# Side-chain swaps in an antibody against a rubrerythrin diiron-binding domain-containing protein

The target is a bacterial rubrerythrin diiron-binding domain-containing protein.

Target sequence: MTIQTASEGISFARELETKSADFYEQLAGKFPAQAETFRSYAAANKKHVTNIERAYYGVITDAIEGCYAFKLEPEQYPLDWELGEVPELSSVLAKALQNEETIVRFYKEAAEQSKGTMADVPRAFLLVARKHEERIEELKSLAARQ

Starting antibody Fv, with heavy (HC) and light (LC) chains each numbered sequentially: VH: QVQLQESGPGLVKPSETLSLTCTVSGFSVSDYGLHWVRQAPGKGLEWLGVIQTDGGIHYNTPFTSRLTISVDTSKNQFSLKLSSVTAADTAVYYCARGLDMAMDHWGQGTLVTVSS VL: EIVLTQSPDFQSVTPKEKVTITCRASQSVILLLHWYQQKPDQSPKLLIKHAKTLESGIPSRFSGSGSGTDFTLTINSLEAEDAATYYCQQAFSSPRTFGQGTKLEIK

The predicted pose of the binder on its target:
Amino acid sequence: MTIQTASEGISFARELETKSADFYEQLAGKFPAQAETFRSYAAANKKHVTNIERAYYGVITDAIEGCYAFKLEPEQYPLDWELGEVPELSSVLAKALQNEETIVRFYKEAAEQSKGTMADVPRAFLLVARKHEERIEELKSLAARQ
Amino acid sequence: QVQLQESGPGLVKPSETLSLTCTVSGFSVSDYGLHWVRQAPGKGLEWLGVIQTDGGIHYNTPFTSRLTISVDTSKNQFSLKLSSVTAADTAVYYCARGLDMAMDHWGQGTLVTVSS
Amino acid sequence: EIVLTQSPDFQSVTPKEKVTITCRASQSVILLLHWYQQKPDQSPKLLIKHAKTLESGIPSRFSGSGSGTDFTLTINSLEAEDAATYYCQQAFSSPRTFGQGTKLEIK
Repeated sequence: MTIQTASEGISFARELETKSADFYEQLAGKFPAQAETFRSYAAANKKHVTNIERAYYGVITDAIEGCYAFKLEPEQYPLDWELGEVPELSSVLAKALQNEETIVRFYKEAAEQSKGTMADVPRAFLLVARKHEERIEELKSLAARQ
Repeated sequence: QVQLQESGPGLVKPSETLSLTCTVSGFSVSDYGLHWVRQAPGKGLEWLGVIQTDGGIHYNTPFTSRLTISVDTSKNQFSLKLSSVTAADTAVYYCARGLDMAMDHWGQGTLVTVSS
Repeated sequence: EIVLTQSPDFQSVTPKEKVTITCRASQSVILLLHWYQQKPDQSPKLLIKHAKTLESGIPSRFSGSGSGTDFTLTINSLEAEDAATYYCQQAFSSPRTFGQGTKLEIK
């Protein structure tokens, strides 16, 4: 189902950040040597939601909430949160990297589509995208050693 | 400069244990994934196993009961032991360094022949 | 385990021609597909990592494409020293697996 309204876009962002946080909490439980890093990622996901919602609720009106700010197809942003029974560090880092790149793509496209209609929300999307880009670089450093 | 070199006996009797050591220079064995791969004469490449930087060891399925990979950080070496060998284990054995989830540097390979 | 099937098994090619080798995975490996070149009596040599990224020191006539299950190695304007066996390899899950290899010979 196409994401079209402002509230639909915010709800999708909340859902992806929440599932990402759960994913990194699971990784922290399975990889003790990297647990502090993965837990910090899960905590950062919760801050991403707070930042986006603060920007949205700081400017929301009935007109903005029902605004057709987006034309986003969720199937173009596939995310895979499943872990195998005995996960291998290199495999989970690969999955994490693919998910993070998809999340960055989502936020950049959402920001582009909503500029001019959602006030400070596009800036919040780009800020969170940049936080995910920083995470990508950290994950690449871990993967480089595998 | 990154280098890996396999060493060990070139001839092993059937039912005995094949034992190889990979000596590395230009990096620490504790900092990278470390792989063993083999190639029977005229055949393709067969991945044997890896030890990753979290200490996790993963073996290819047919070898789980016979293969041991270990690391000695004080000597900057890692090793392979394959027990109960047969002629089917005759191959060139390679060690390799993991980088970016690929194997970016390989040893020269050492032929191990299993024969009485 | 993920099975990689290369095509063709063998190809005899004329210098300066374009060569395409395919690798199909039995399930998605996302971009964790690598290509190696092995010349007779030599160790394998990494050519391309992550499906598309050319390793340092590898000639630009080599390129890779694809994602998920379908991958391609391309050699533009084949040279005599490119006669070798080429292997794809996935690093997405344990066990790591190689394709069966593609042998290129020069006519």

All structures and effects on binding described here are computed predictions, not measurements.

## LC L31F

LC Leu31, in CDR-L1, makes no consistent contact with the target. What happens when it becomes phenylalanine?

Result: The mutant is predicted to bind much more tightly and becomes the best design so far. LC Phe31 rests against target Leu97 and Lys140. The larger ring probably reaches a nonpolar patch, formed by Leu97 and the lysine's hydrocarbon stem, that the old side chain misses.

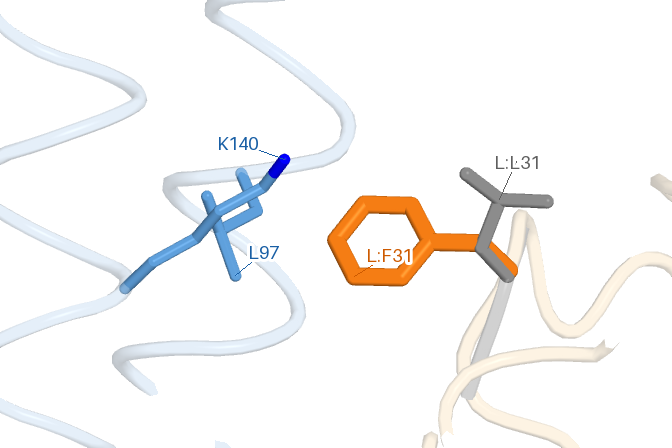
LC L31F beside target Leu97 and Lys140, with the old side chain gray, the new one orange and target residues blue. The close-ups each come from a single predicted structure, whose polar contacts are dashed; the text follows the consensus of the predictions, so the two can differ.

## HC M101G

HC Met101, in CDR-H3, lies against the target's helical residues Ser90, Leu93 and Ala143. How does glycine fare here?

Result: Predicted affinity decreases sharply, and methionine stays. The antibody can no longer be placed reliably on the target. Removing the side chain probably leaves a cavity and may also loosen the loop.

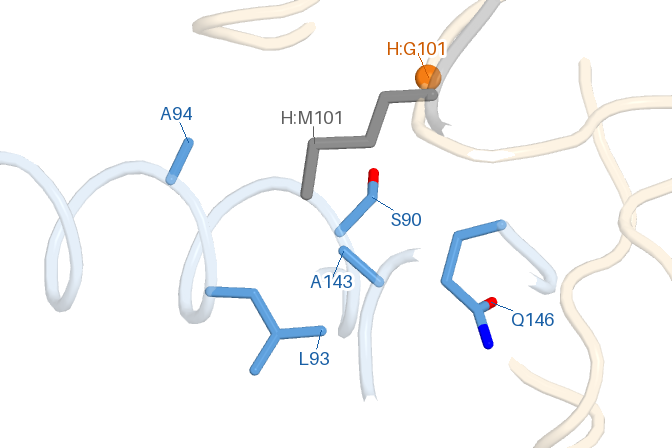
HC M101G with target Ser90, Leu93, Ala94, Ala143 and Gln146.

## HC Q52A

HC Gln52, in CDR-H2, hydrogen bonds to target Glu88 and Ser90 and also leans against Glu88. What does alanine do in its place?

Result: The swap is predicted to be very damaging and is dropped. No dependable model of the complex emerges. A methyl group cannot hydrogen bond, so it may be a poor match for these polar surroundings.

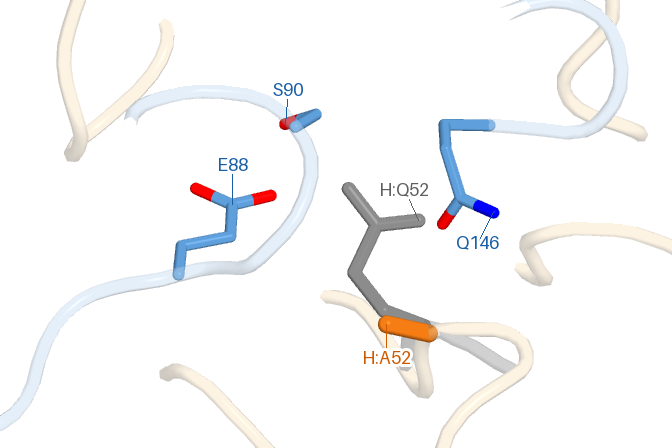
HC Q52A with target Glu88, Ser90 and Gln146.

## HC H58Y

HC His58, also in CDR-H2, sits against Glu88 in a target loop. What is the effect of tyrosine?

Result: Predicted affinity is far lower, so histidine remains. The binding arrangement becomes uncertain, perhaps because the longer aromatic side chain does not fit beside the loop.

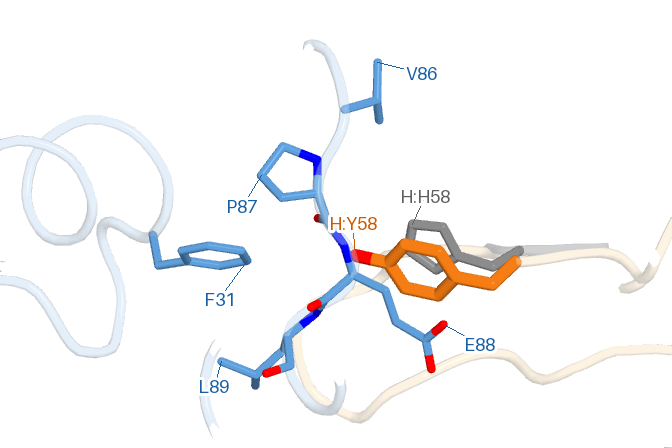
HC H58Y with target Phe31, Val86, Pro87, Glu88 and Leu89.

## HC H58N

What if HC His58, in contact with target Glu88, instead becomes the smaller, polar asparagine?

Result: This mutant is predicted to bind much more weakly than the best design so far and is set aside. Its position on the target is unresolved. With both a larger and a smaller residue faring badly, histidine's particular size and polar ring may be what suits the site.

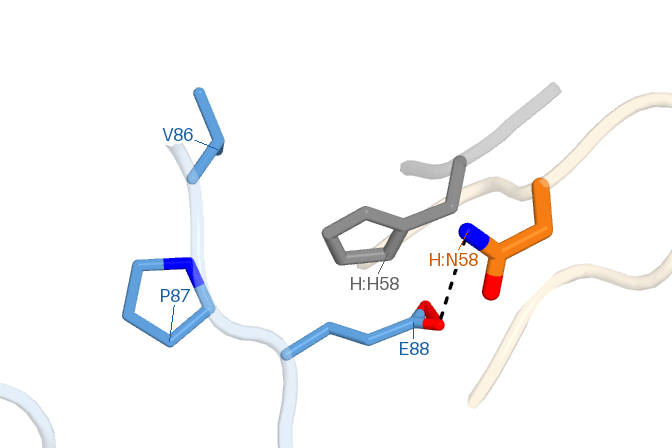
HC H58N with target Val86, Pro87 and Glu88.

## LC S93R

LC Ser93, in CDR-L3, only grazes target Ser91. How does a long, positively charged arginine change things?

Result: Arginine is predicted to be very harmful and is not kept. The modelled complex is too uncertain to show new contacts. Crowding is one possible cause, since a residue with little target contact may still have little room.

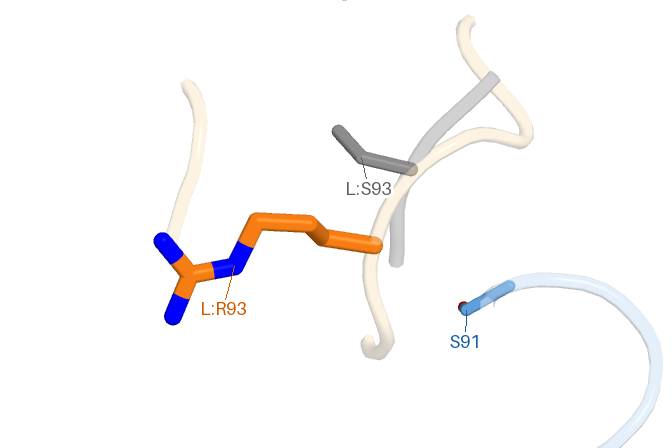
LC S93R with target Ser91.

## HC T53L

HC Thr53, in CDR-H2, nestles against the target's last residue, Gln146, and hydrogen bonds to it. What follows from a swap to leucine?

Result: Predicted affinity decreases steeply, and threonine is retained. The mutant has no trustworthy bound position. Leucine is bulkier and lacks the hydroxyl, which probably makes it a poor partner for the polar end of the target chain.

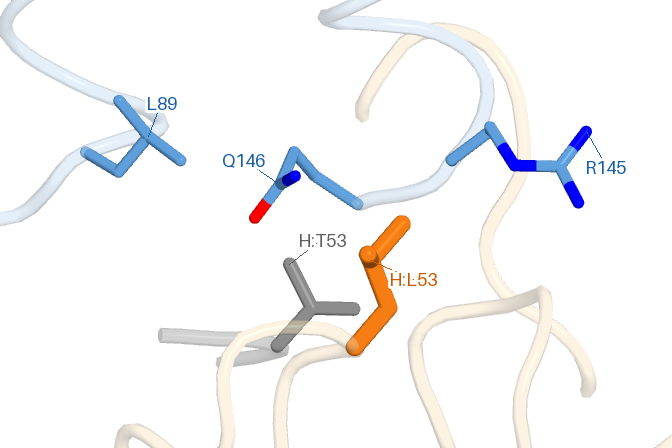
HC T53L with target Leu89, Arg145 and Gln146.

## HC M101L

HC Met101 contacts target Ser90, Leu93 and Ala143. How does leucine, also hydrophobic but branched, compare?

Result: The mutant is predicted to bind more weakly and is not carried forward. Leucine keeps target Ser90 and Ala143 and adds Gln146, but misses Leu93. The salt bridge from LC Arg96 to target Glu88 also disappears. Methionine's longer, flexible chain seems to reach where leucine cannot.

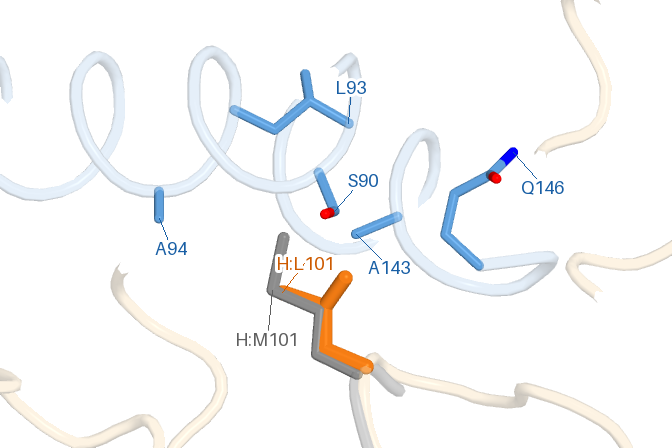
HC M101L with target Ser90, Leu93, Ala94, Ala143 and Gln146.

## HC L99I

HC Leu99, in CDR-H3, makes only glancing contact with target Ala144 and Gln146. What does its isomer, isoleucine, do?

Result: Predicted affinity is higher, and the swap joins LC L31F in the best design so far. Its own contacts stay just as faint. However, neighboring HC Asp100 gains a backbone-to-backbone hydrogen bond with target Ala143, while LC Ser94 loses a backbone hydrogen bond to target Ser91. Branching closer to the main chain may help by adjusting the shape of CDR-H3.

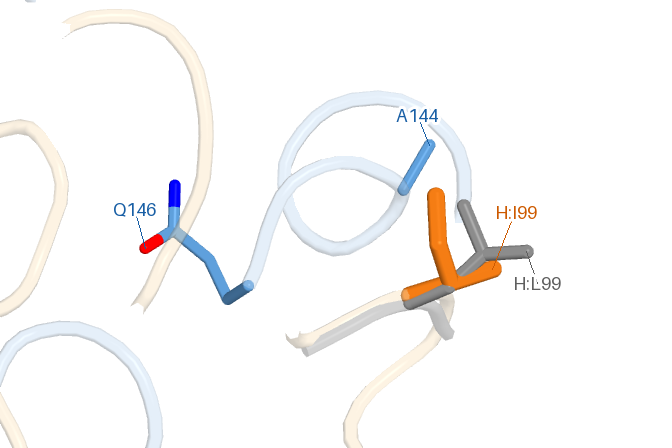
HC L99I with target Ala144 and Gln146.

## HC M101I

In this updated design, HC Met101 still meets target Ser90, Leu93 and Ala143. What happens with isoleucine here?

Result: The swap is predicted to be strongly damaging and is rejected. Isoleucine touches target Ser90 and Ala143 but not Leu93. HC Asp31 gains a backbone hydrogen bond to target Arg145, while LC Phe31 loses contact with target Leu97, Glu101 and Lys140. A shorter, stiffer side chain here may shift how the whole antibody sits.

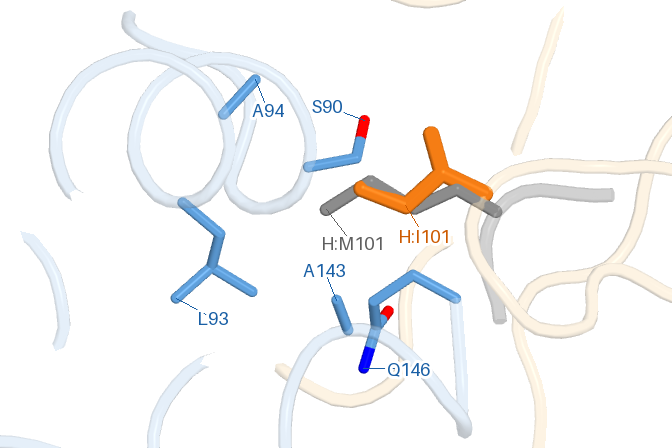
HC M101I with target Ser90, Leu93, Ala94, Ala143 and Gln146.

## LC F92N

LC Phe92, in CDR-L3, covers Ala94 and Gln98 on a target helix. How does the design respond to asparagine?

Result: Predicted affinity is much lower, so phenylalanine stays. Asparagine only skims target Ser91, Ala94 and Gln98. HC Asp31 gains a salt bridge and a backbone hydrogen bond with target Arg145, and HC Met101 reaches target Ala94. Meanwhile, HC Asp54 parts from target Phe31, and HC Asp100 loses its backbone bond to target Ala143. The gains apparently cannot offset these losses and the missing ring.

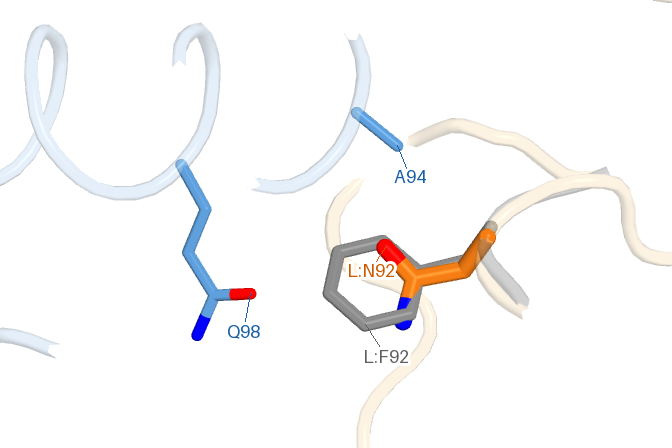
LC F92N with target Ala94 and Gln98.

## HC Y32E

HC Tyr32, in CDR-H1, lies alongside target Arg145. What comes of placing a negatively charged glutamate there?

Result: The mutant is predicted to bind far more weakly and is discarded. Although a salt bridge looks possible on paper, no reliable bound arrangement appears. The broad tyrosine ring may support the arginine better than a flexible carboxylate that is costly to take out of water.

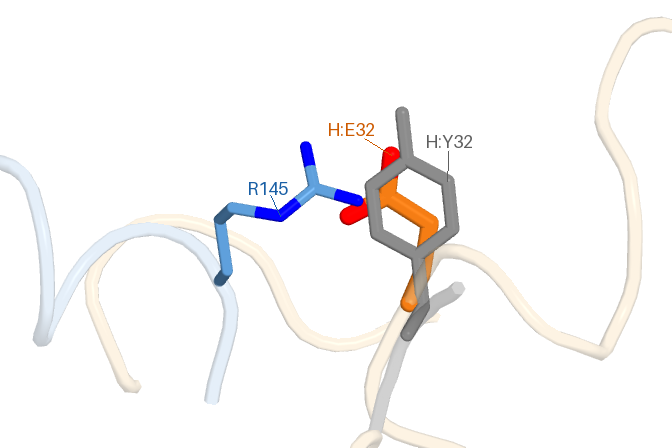
HC Y32E with target Arg145.

## HC I99F

HC Ile99 just brushes target Ala144 and Gln146. What does the larger phenylalanine do?

Result: Phenylalanine is predicted to be very harmful, and isoleucine remains. The ring presses against target Ala144, and LC Ser94 regains its backbone hydrogen bond to target Ser91. But HC Thr53 loses its close fit with target Gln146, HC Asp100 its backbone bond to target Ala143, and LC Phe31 its contact with target Leu97. The added bulk probably displaces the surrounding loops.

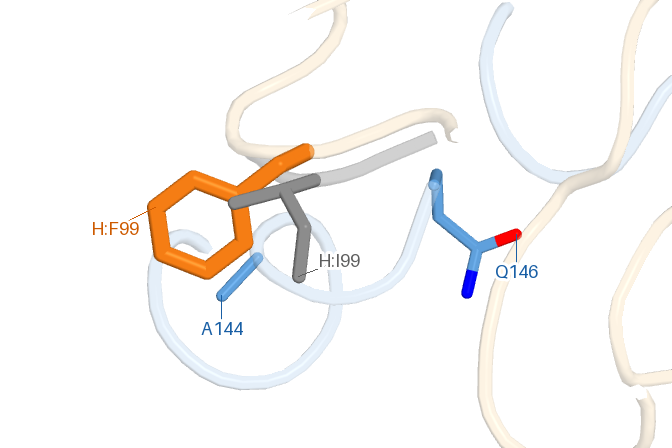
HC I99F with target Ala144 and Gln146.

## HC H58Y with HC Ile99 in place

HC His58 still rests against target Glu88. How does tyrosine fare now that the design carries HC L99I?

Result: Once again predicted affinity decreases greatly, and histidine is kept. The complex cannot be modelled with confidence in either background, which suggests a local mismatch at this position.

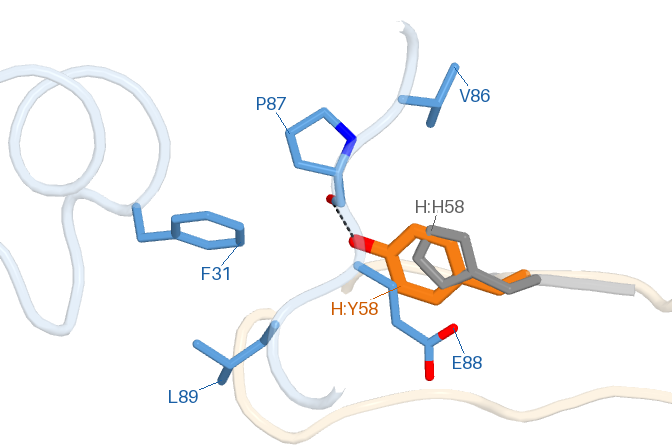
HC H58Y near target Phe31, Val86, Pro87, Glu88 and Leu89.

## LC S28H

LC Ser28, in CDR-L1, has only marginal contact with target Gln98. What is the effect of histidine?

Result: Predicted affinity is far lower, and the swap is left out. Histidine touches target Gln98 just as lightly, so the contacts do not explain the drop.

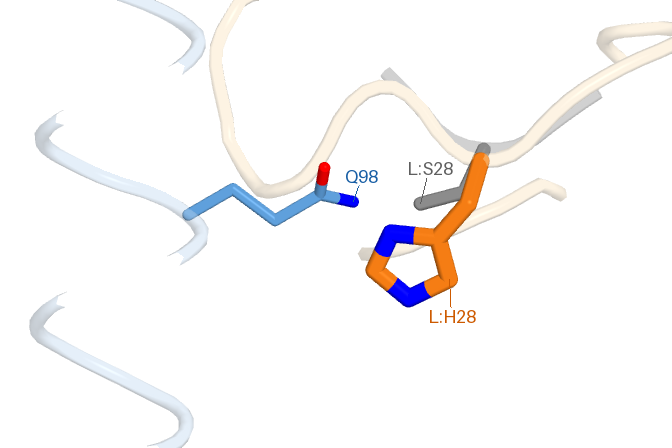
LC S28H with target Gln98.

## HC Q52S

HC Gln52 sits against target Glu88 and hydrogen bonds to both it and Ser90. What happens when it is shortened to serine?

Result: Serine is predicted to be advantageous, and this mutant becomes the best design so far. It only lightly touches target Glu88 and Gln146. The glutamine's hydrogen bonds are gone, as is the one from LC Ser94 to target Glu88, so the contacts do not account for the gain. Given alanine's poor showing, the hydroxyl may matter, though the alanine mutant also lacks HC L99I.

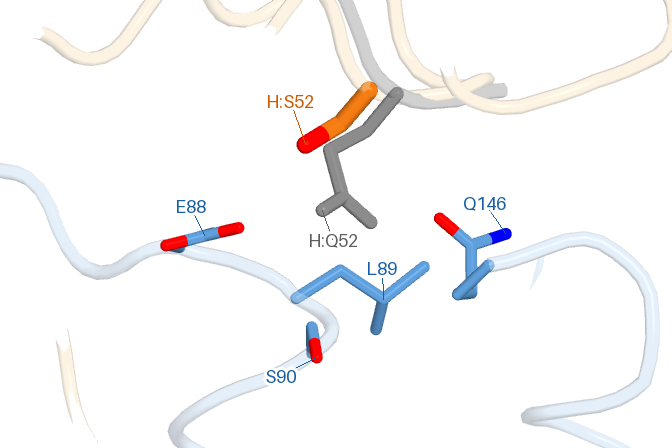
HC Q52S with target Glu88, Leu89, Ser90 and Gln146.

## LC L31F + HC L99I + HC Q52S

The best design overall carries LC L31F + HC L99I + HC Q52S. It is predicted to bind much more tightly than the starting antibody, and its interface is modelled with confidence.

Final sequence: VH: QVQLQESGPGLVKPSETLSLTCTVSGFSVSDYGLHWVRQAPGKGLEWLGVISTDGGIHYNTPFTSRLTISVDTSKNQFSLKLSSVTAADTAVYYCARGIDMAMDHWGQGTLVTVSS VL: EIVLTQSPDFQSVTPKEKVTITCRASQSVIFLLHWYQQKPDQSPKLLIKHAKTLESGIPSRFSGSGSGTDFTLTINSLEAEDAATYYCQQAFSSPRTFGQGTKLEIK

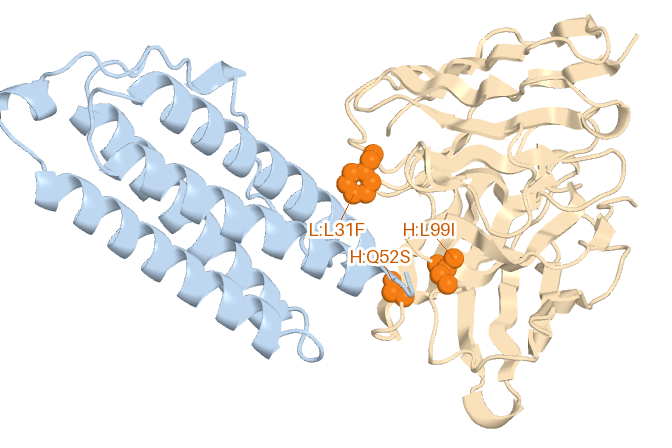
The whole final complex, with the target pale blue, the antibody pale orange and the side chains that differ from the start as orange spheres.

## What does this target want from a binder?

Against the target's helices, the predictions favor hydrophobic side chains with enough reach. LC Phe31 meets target Leu97, Glu101 and Lys140, and LC Phe92 covers target Ala94 and Gln98. HC Met101 spans target Ser90, Leu93 and Ala143, and is preferred to leucine, isoleucine and glycine.

Around the target's Glu88 loop, they favor polar residues of particular sizes: histidine at HC 58, and serine over glutamine or alanine at HC 52. LC Arg96 supplies a salt bridge to target Glu88, though no swap tests its value.

At the target's C-terminus, they favor aromatic HC Tyr32 beside Arg145 and hydrogen-bonding HC Thr53 beside Gln146. The backbones of HC Gly33 and Asp100 bond to target Arg145 and Ala144, respectively. Isoleucine is preferred at HC 99, possibly for its effect on loop shape.

The predictions argue against trading the rings at HC 32 and LC 92 for glutamate and asparagine, and against adding bulk at HC 53, 58 or 99 or at LC 28 or 93. Even positions with little target contact can strongly affect predicted affinity, so each swap is best judged across the whole interface.